# Substitutions in a nanobody designed against the thioesterase PaaI

A glutamate on a strand of the bacterial acyl-coenzyme A thioesterase PaaI lay where the binding loops of the starting nanobody converged, with a helix running alongside. All structures and binding outcomes described here were computed, and none was measured experimentally.

Target sequence: MTPDERATRSAAAMWAGDAASQHMGMTIDEIAPGRAVLSMQVQPHHLNGHGICHGGFIFTLADSAFAFACNSYNQLTVAQENQITFLAPGRAGERLTATALEQVRAGRSGVYDVTVTGDDGRTVALMRGLSRSVRGQHFAEETSADGQGRP

Starting nanobody: AVQLQASGGGFVQPGGSLRLSCAASGFTFREQRFGWFRQAPGKEREFVSYIYKGGYITYYEDSVKGRFTISRDNSKNTVYLQMNSLRAEDTATYYCAAAAEYVRFRDANEYKYWGQGTQVTVSS

The predicted pose of the binder on its target:
């Protein structure tokens, strides 16, 4: 199994039970080893009292993109710490896109940067995510050289 | 040159089934994302289904979800759309499209390569 195939299969397996991301109306637009792009339409039920996308839902989108990126190796991986900075509003009716990119993997830890952009490419938010791998796989895979996780 | 050849359309009664094929050449097939779109006379071309490279990630327009299944066979360089429980409103010309890079997969304007249409007519 190639790394790209492992990444897409890991994402599909994780997505199947991801009620939160599905409820938000997210889609997986891109997946690769250590990389994920998710997007969602800002709908009326996402709006805060100012009529823009609630910051918590922007954070949920960024967190999901981070989760799919760090889980792209068929190794169960959880969030340990996330820090987000909001830079611009997410507008009603806009499609927000979160791009998560791995910066480093070291042992069981990973560092990921997530950029949330609007329809016009405007930066809406930046998030740094710290991940930790735990025991388990998203789908059954033999321990081959290509599929061997770290201890 | 990139070519996409859509086929398998025809006439069918409501409740019937058809399988569309999109044979692709002129690029590295396994690296492409594919979409099916349809256009009825006097209407805008609309999204039907999408398949990501690798074949594990798929999306469907709500009105076809549960009835249509998109798939791909990398050994035959072909994408399929299995259409079951067909309805009169599924009558349209069906187009396949491909992209090598990230696209907003519901947006027909973002796809670089397009096949010729194949007609699907659902009528009693």
């Amino acid at each position: 199994m190639t790394p790209d195939e492992r990444a897409t299969r890991s994402a599909a397996a994780m997505w199947a039970g991801d009620a939160a991301s599905q409820h938000m109306g997210m889609t997986i637009d891109e997946i690769a080893p250590g990389r994920a792009v998710l997007s969602m339409q800002v709908q009326p039920h996402h709006l805060n009292g100012h009529g823009i996308c609630h910051g918590g839902f922007i954070f949920t989108l960024a967190d999901s993109a981070f989760a799919f990126a760090c889980n792209s190796y068929n190794q169960l991986t959880v969030a340990q710490e996330n820090q987000i900075t909001f830079l611009a509003p997410g507008r009603a009716g806009e499609r927000l896109t979160a791009t998560a990119l791995e910066q480093v993997r070291a042992g069981r830890s990973g560092v990921y940067d997530v950029t949330v952009t609007g329809d016009d490419g405007r930066t809406v938010a930046l998030m740094r995510g710290l991940s930790r791998s735990v025991r388990g796989q998203h789908f059954a895979e033999e321990t081959s050289a290509d599929g061997q996780g770290r201890p | 040159a990139v070519q996409l050849q859509a086929s398998g359309g025809g006439f069918v009664q409501p409740g019937g089934s058809l399988r569309l094929s999109c044979a692709a050449s002129g690029f590295t097939f396994r690296e492409q994302r594919f979409g099916w779109f349809r256009q009825a006379p006097g209407k805008e071309r609309e999204f039907v289904s999408y398949i990501y490279k690798g074949g594990y990630i798929t999306y469907y327009e709500d009105s076809v979800k549960g009835r249509f299944t998109i798939s791909r066979d990398n050994s035959k360089n072909t994408v399929y759309l299995q259409m079951n429980s067909l309805r009169a409103e599924d009558t349209a010309t069906y187009y396949c499209a491909a992209a090598a890079e990230y696209v907003r997969f519901r947006d027909a304007n973002e796809y670089k390569y397009w096949g010729q249409g194949t007609q699907v007519t659902v009528s009693s």

Numbering is sequential along each chain and follows no antibody scheme. At the start, target E30 formed a salt bridge with binder R33 in CDR1 and hydrogen bonds with Y52 in CDR2 and the backbone of Y102 in CDR3.

## Y59N

Binder Y59 rested against target T27 and I28 and hydrogen-bonded to the I28 backbone. Following Y59N, predicted affinity increased relative to the starting design, and the substitution was carried forward. N59 kept only the T27 contact, but binder I57 now reached target I28 and I31, and binder F105 reached target D29. In this background, the smaller side chain may have let these residues settle closer.

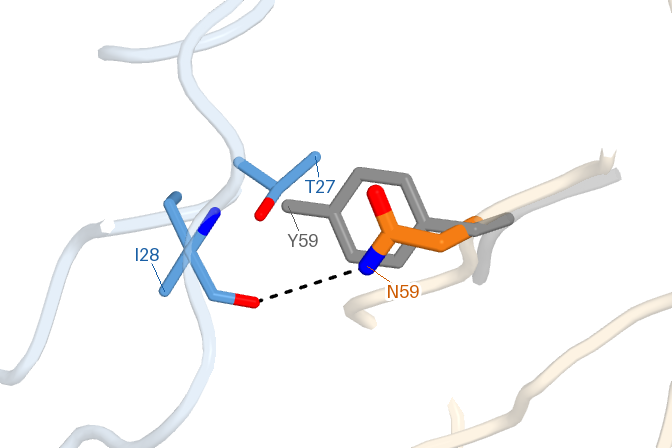
Y59N beside target T27 and I28, with the old side chain gray, the new one orange and target residues blue. The close-ups each come from a single predicted structure, whose polar contacts are dashed; the text goes by what most predictions agree on, which may be fewer bonds.

## Y52N

Binder Y52 lay against target T8, E30 and I31, hydrogen-bonding to E30 and the I31 backbone. When assessed computationally, Y52N fell far short of the running best. The binder could not be placed reliably, perhaps because asparagine is too short to bridge helix and strand.

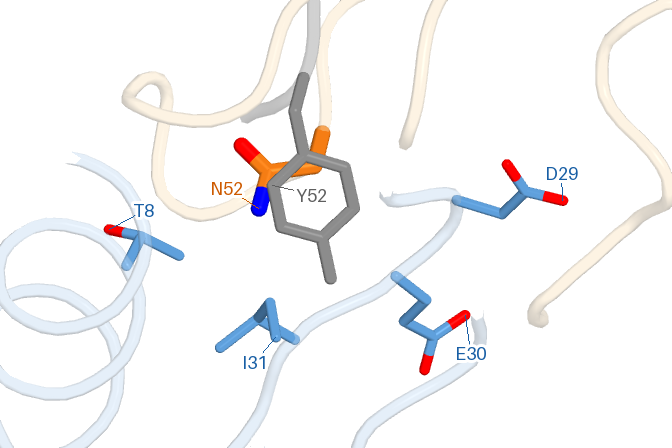
Y52N with target T8, E30 and I31.

## Y52N and R106G

This design paired Y52N with R106G, removing a binder arginine that hydrogen-bonded to target T27 near the like-charged target R95. Were the binder to take on both, the expected result would be a large loss of binding. Its position was again uncertain, and removing the charge evidently did not compensate for losing Y52.

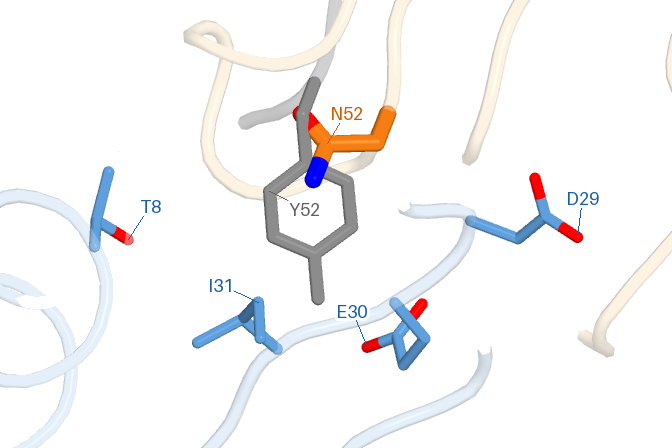
Y52N amid target T8, D29, E30 and I31.

## R33N and R104Y

Binder R33 formed the salt bridge with target E30, while binder R104 only grazed target D119. Following R33N and R104Y, predicted affinity dropped far below that of the running best. No dependable binding mode emerged. The lost salt bridge was a plausible cause, although neither substitution was tested alone.

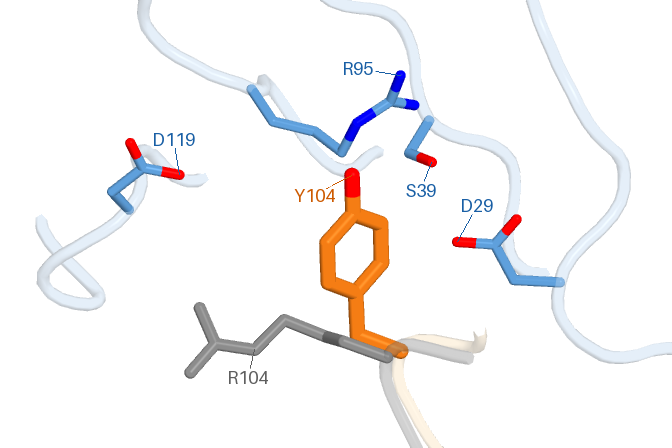
R104Y, overlaid on the earlier design's pose, with target D29, S39, R95 and D119.

## Y52R, Y102R and R106Q

Binder Y52 bridged helix and strand, Y102 leaned on target E30 and V37, and R106 bonded to target T27. With Y52R, Y102R and R106Q, the modelled binder greatly underperformed the running best. Its contacts could not be assigned, but the result was consistent with a need for tyrosine at position 52.

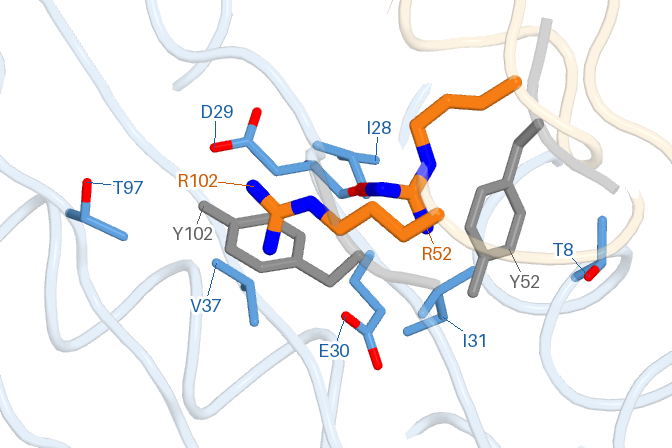
Y52R and Y102R with target T8, E30, I31 and V37.

## Y102R, V103I and R106S

Binder Y102 touched target E30 and V37, V103 brushed E30, and R106 bonded to target T27. Adopting Y102R, V103I and R106S would be expected to weaken binding. R102 kept the tyrosine's packing but approached the positive target R35, and I103 remained marginal. S106 and binder N59 both lost hold of T27, which may have contributed.

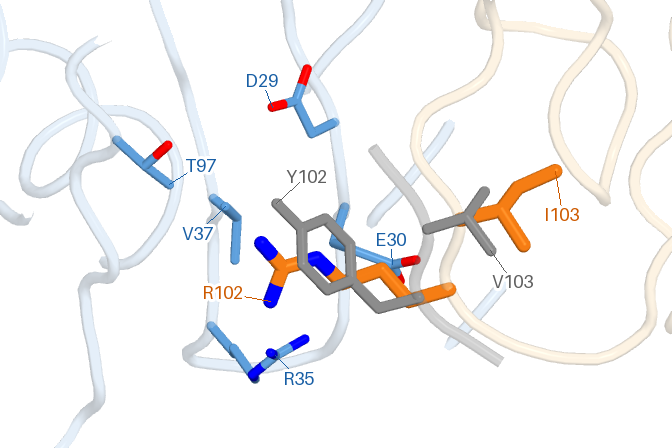
Y102R and V103I with target E30, R35 and V37.

## Y56H and Y102R

Binder Y56 hydrogen-bonded to target E5 and lay over T8 and R9, while binder Y102 met target E30 and V37. After Y56H and Y102R, computed affinity decreased against the running best. H56 retained the packing without the E5 bond, and R102 again sat near target R35. Either change could have been responsible.

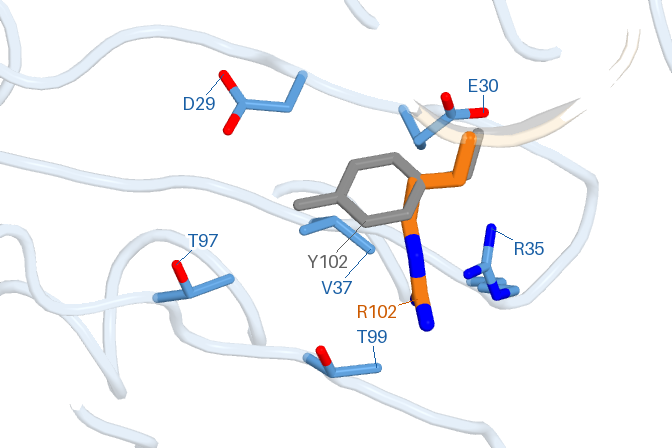
Y102R beside target E30, R35 and V37.

## K53H, Y56S and N59L

In CDR2, K53 formed a salt bridge with target D4, Y56 engaged target E5, T8 and R9, and N59 touched target T27. The design carrying K53H, Y56S and N59L was predicted to perform far worse than the running best. It had no reliable placement, possibly because a charge and an aromatic ring were both withdrawn from the helix contact.

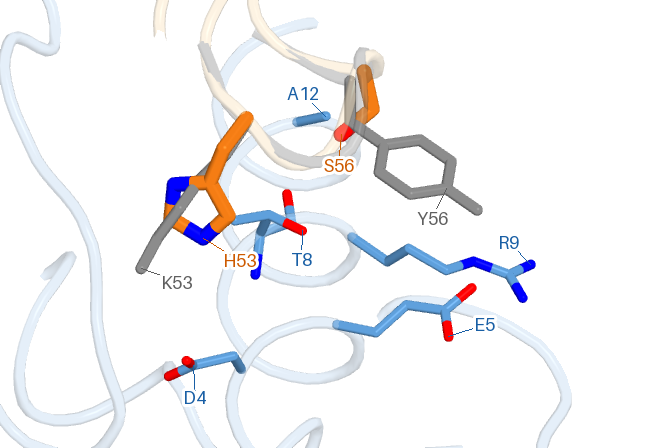
Y56S and K53H, overlaid on the earlier design's pose, with target D4, E5, T8 and R9.

## R106D

Binder R106 hydrogen-bonded to target T27 despite lying near target R95. Were the binder to take on R106D, the predicted result would be a large loss of binding. The complex could not be modelled with confidence. Losing the T27 bond may have mattered in this background, but the contacts did not explain the size of the drop.

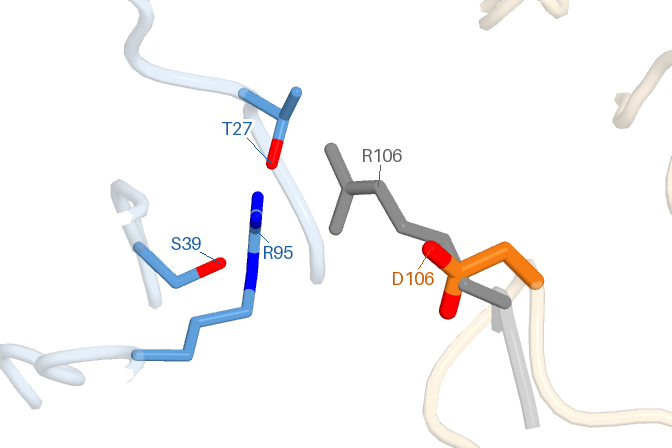
R106D with target T27, S39 and R95.

## G54Y, N59Y and Y102R

Binder G54 made no stable contact, N59 touched target T27, and Y102 met target E30 and V37. Following G54Y, N59Y and Y102R, predicted affinity increased, and this design became the running best.

Y54 hydrogen-bonded to target D4 and covered D4, E5 and T8. The restored Y59 regained its contacts with target I28, and R102 touched only E30. Binder R30 gained a salt bridge with target E5, against which Y56 now also packed. Binder I57, F105 and R106 lost their links to target I31, D29 and T27, respectively. Broader coverage of the helix plausibly outweighed those losses, though no substitution was isolated.

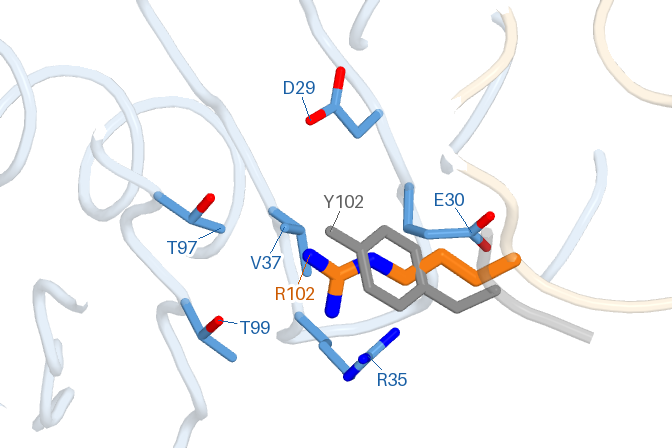
Y102R with target D29, E30, R35 and V37.

## A108P

Binder A108, in CDR3, had no lasting contact with the target. When modelled, A108P performed about like the running best and was not retained. Proline made no steady contact either, suggesting that the loop tolerated its rigidity.

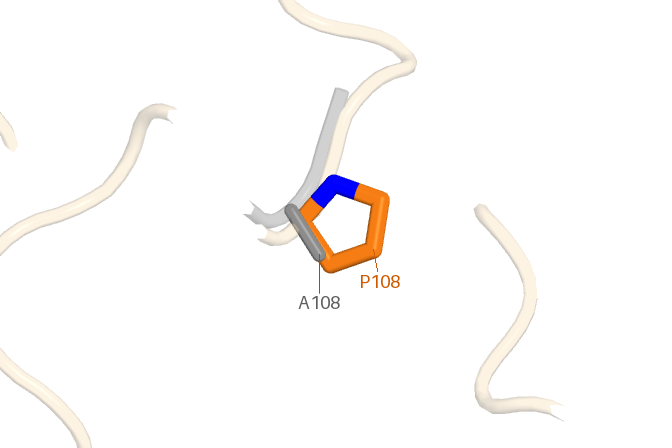
A108P, with no target residue near enough to draw.

## Y59R, E101G and R102H

Binder Y59 engaged target T27 and I28, while binder E101 skimmed target E30 and R102 rested on it. Taking on Y59R, E101G and R102H would be expected to reduce binding. R59 kept the T27 contact and the I28 backbone bond but no longer packed against I28. G101 made no stable contact, and H102 added a hydrogen bond to E30. Lost packing or a more flexible loop may have offset that bond.

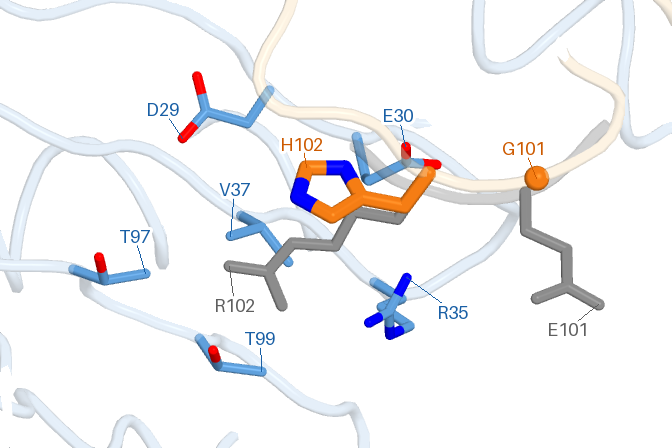
R102H and E101G with target D29, E30 and V37.

## Y56F and R102Y

Binder Y56 hydrogen-bonded to target E5 and covered E5, T8 and R9, and binder R102 touched target E30. With Y56F and R102Y, modelled affinity decreased relative to the running best. F56 lost E5, whereas Y102 spread over target D29, E30 and V37. The missing hydroxyl was a likely factor, although its effect could not be separated from the reversion at 102.

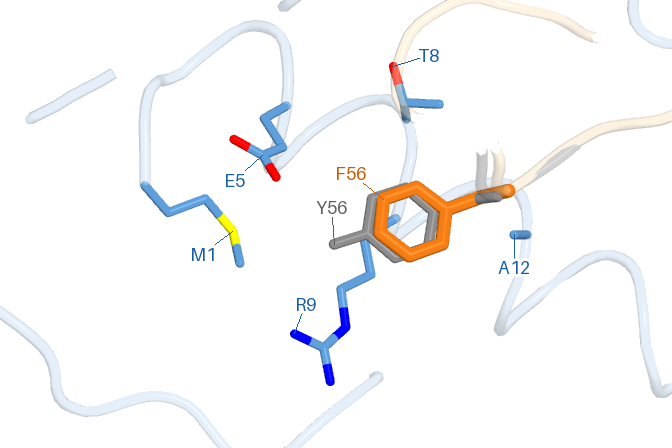
Y56F with target E5, T8 and R9.

## V103I and R106E

Binder V103 scarcely reached target E30, and binder R106, now without its T27 bond, remained near target R95. The design with V103I and R106E was predicted to outperform the running best and replaced it. Neither new side chain held a steady contact. However, binder R104 gained a salt bridge with target D29 and a hydrogen bond to S39, and the binder's R102 backbone bonded to E30. Relief of charge repulsion, the bulkier isoleucine or both may have reseated CDR3.

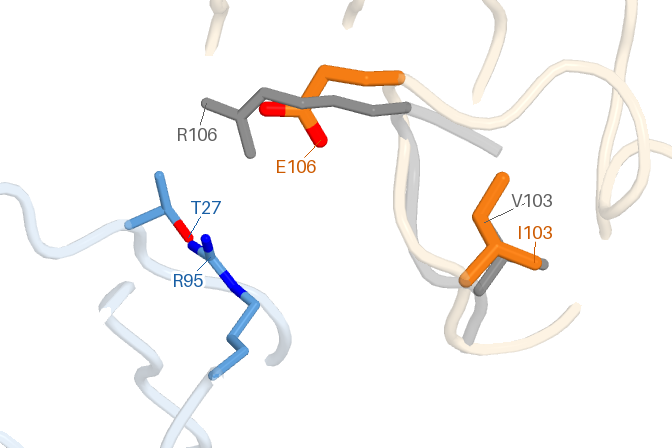
R106E and V103I with target T27 and R95.

## Y54Q

Binder Y54 hydrogen-bonded to target D4 and lay across D4, E5 and T8. Were the binder to adopt Y54Q, the predicted result would be a loss of binding. Q54 touched only E5 and T8. Binder K53 also lost its salt bridge with D4, and R102 its backbone bond to target E30, suggesting that the tyrosine supported contacts beyond its own.

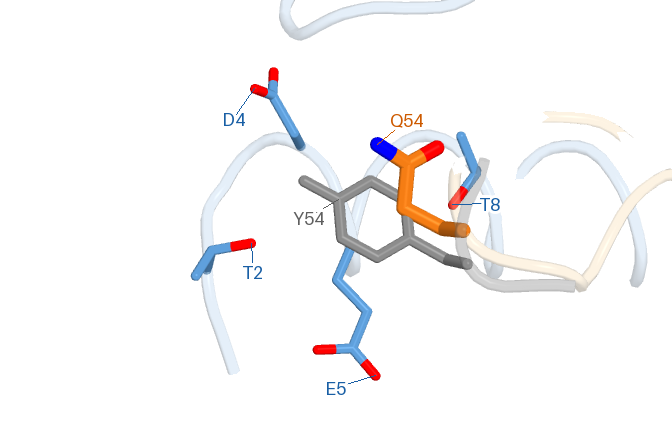
Y54Q with target D4, E5 and T8.

## Y56H, I57L and R102I

Binder Y56 engaged target E5, T8 and R9, I57 sat against target T8 and I28, and R102 met target E30 and V37 near R35. Following Y56H, I57L and R102I, predicted affinity fell sharply against the running best. No trustworthy structure resulted, so the loss could not be traced to any one substitution.

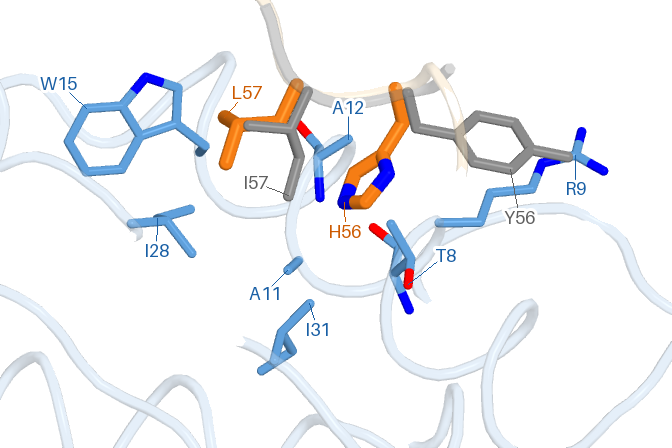
I57L and Y56H, overlaid on the earlier design's pose, with target T8, R9, I28 and I31.

## Y54H, Y56H and F105S

Binder Y54 and Y56 covered the target helix from D4 to R9, and binder F105 rested on target T27. With Y54H, Y56H and F105S, the modelled binder underperformed the running best by a wide margin. H54 kept only E5, H56 kept T8 and R9, and S105 had no stable partner. Binder Y59 gained target W15, but the Y52 and R102 bonds to target E30 and the K53 salt bridge disappeared. The smaller side chains probably loosened the interface as a whole.

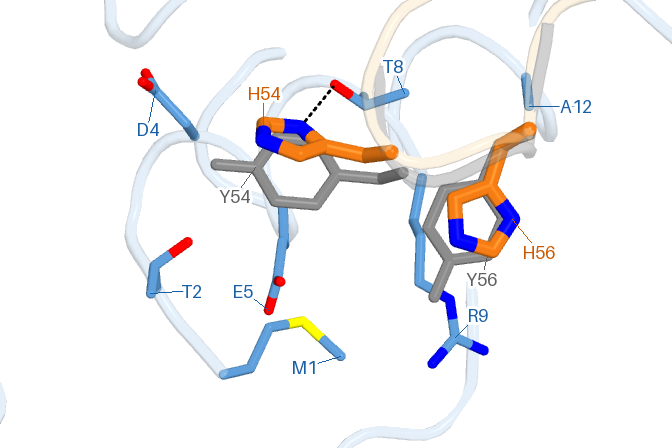
Y56H and Y54H with target D4, E5, T8 and R9.

## Final design: G54Y, Y102R, V103I and R106E

The best design overall arose when V103I and R106E were added, with position 59 already back to tyrosine. It was predicted to bind far better than the start, and its interface was modelled with confidence.

Final sequence: AVQLQASGGGFVQPGGSLRLSCAASGFTFREQRFGWFRQAPGKEREFVSYIYKYGYITYYEDSVKGRFTISRDNSKNTVYLQMNSLRAEDTATYYCAAAAERIRFEDANEYKYWGQGTQVTVSS

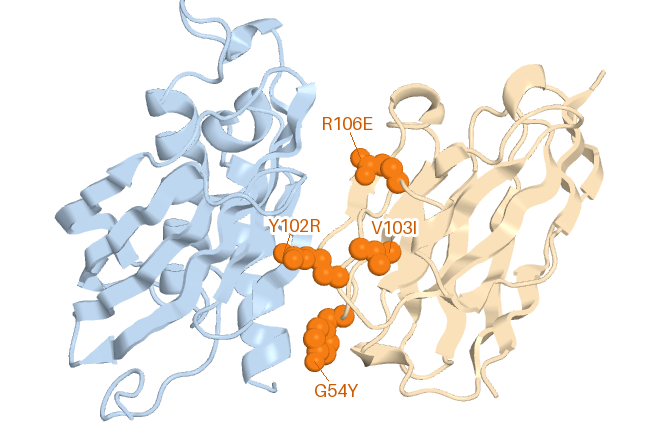
The final complex, with the target pale blue, the binder pale orange and side chains differing from the start as orange spheres.

The predictions favored a tyrosine-rich CDR2 spanning the target's helix and strand. Single substitutions supported Y52, against target T8, E30 and I31, and Y54, against target D4, E5 and T8. Combined substitutions suggested keeping Y56, with its bond to target E5. Binder I57, Y59 and F105 added packing around target T27 and I28, although position 59 also accepted asparagine.

The favored design also met the target's acids with basic side chains: binder R33 with E30, K53 with D4 and R104 with D29. Other CDR3 preferences depended on context. R102 appeared in both gains and losses, and glutamate at 106 was favored alongside I103, whereas aspartate there was strongly disfavored in an earlier background. The predictions argued against replacing the tyrosines at 52, 54 and 56 with smaller side chains and, less directly, against removing the salt bridges to target E30 and D4.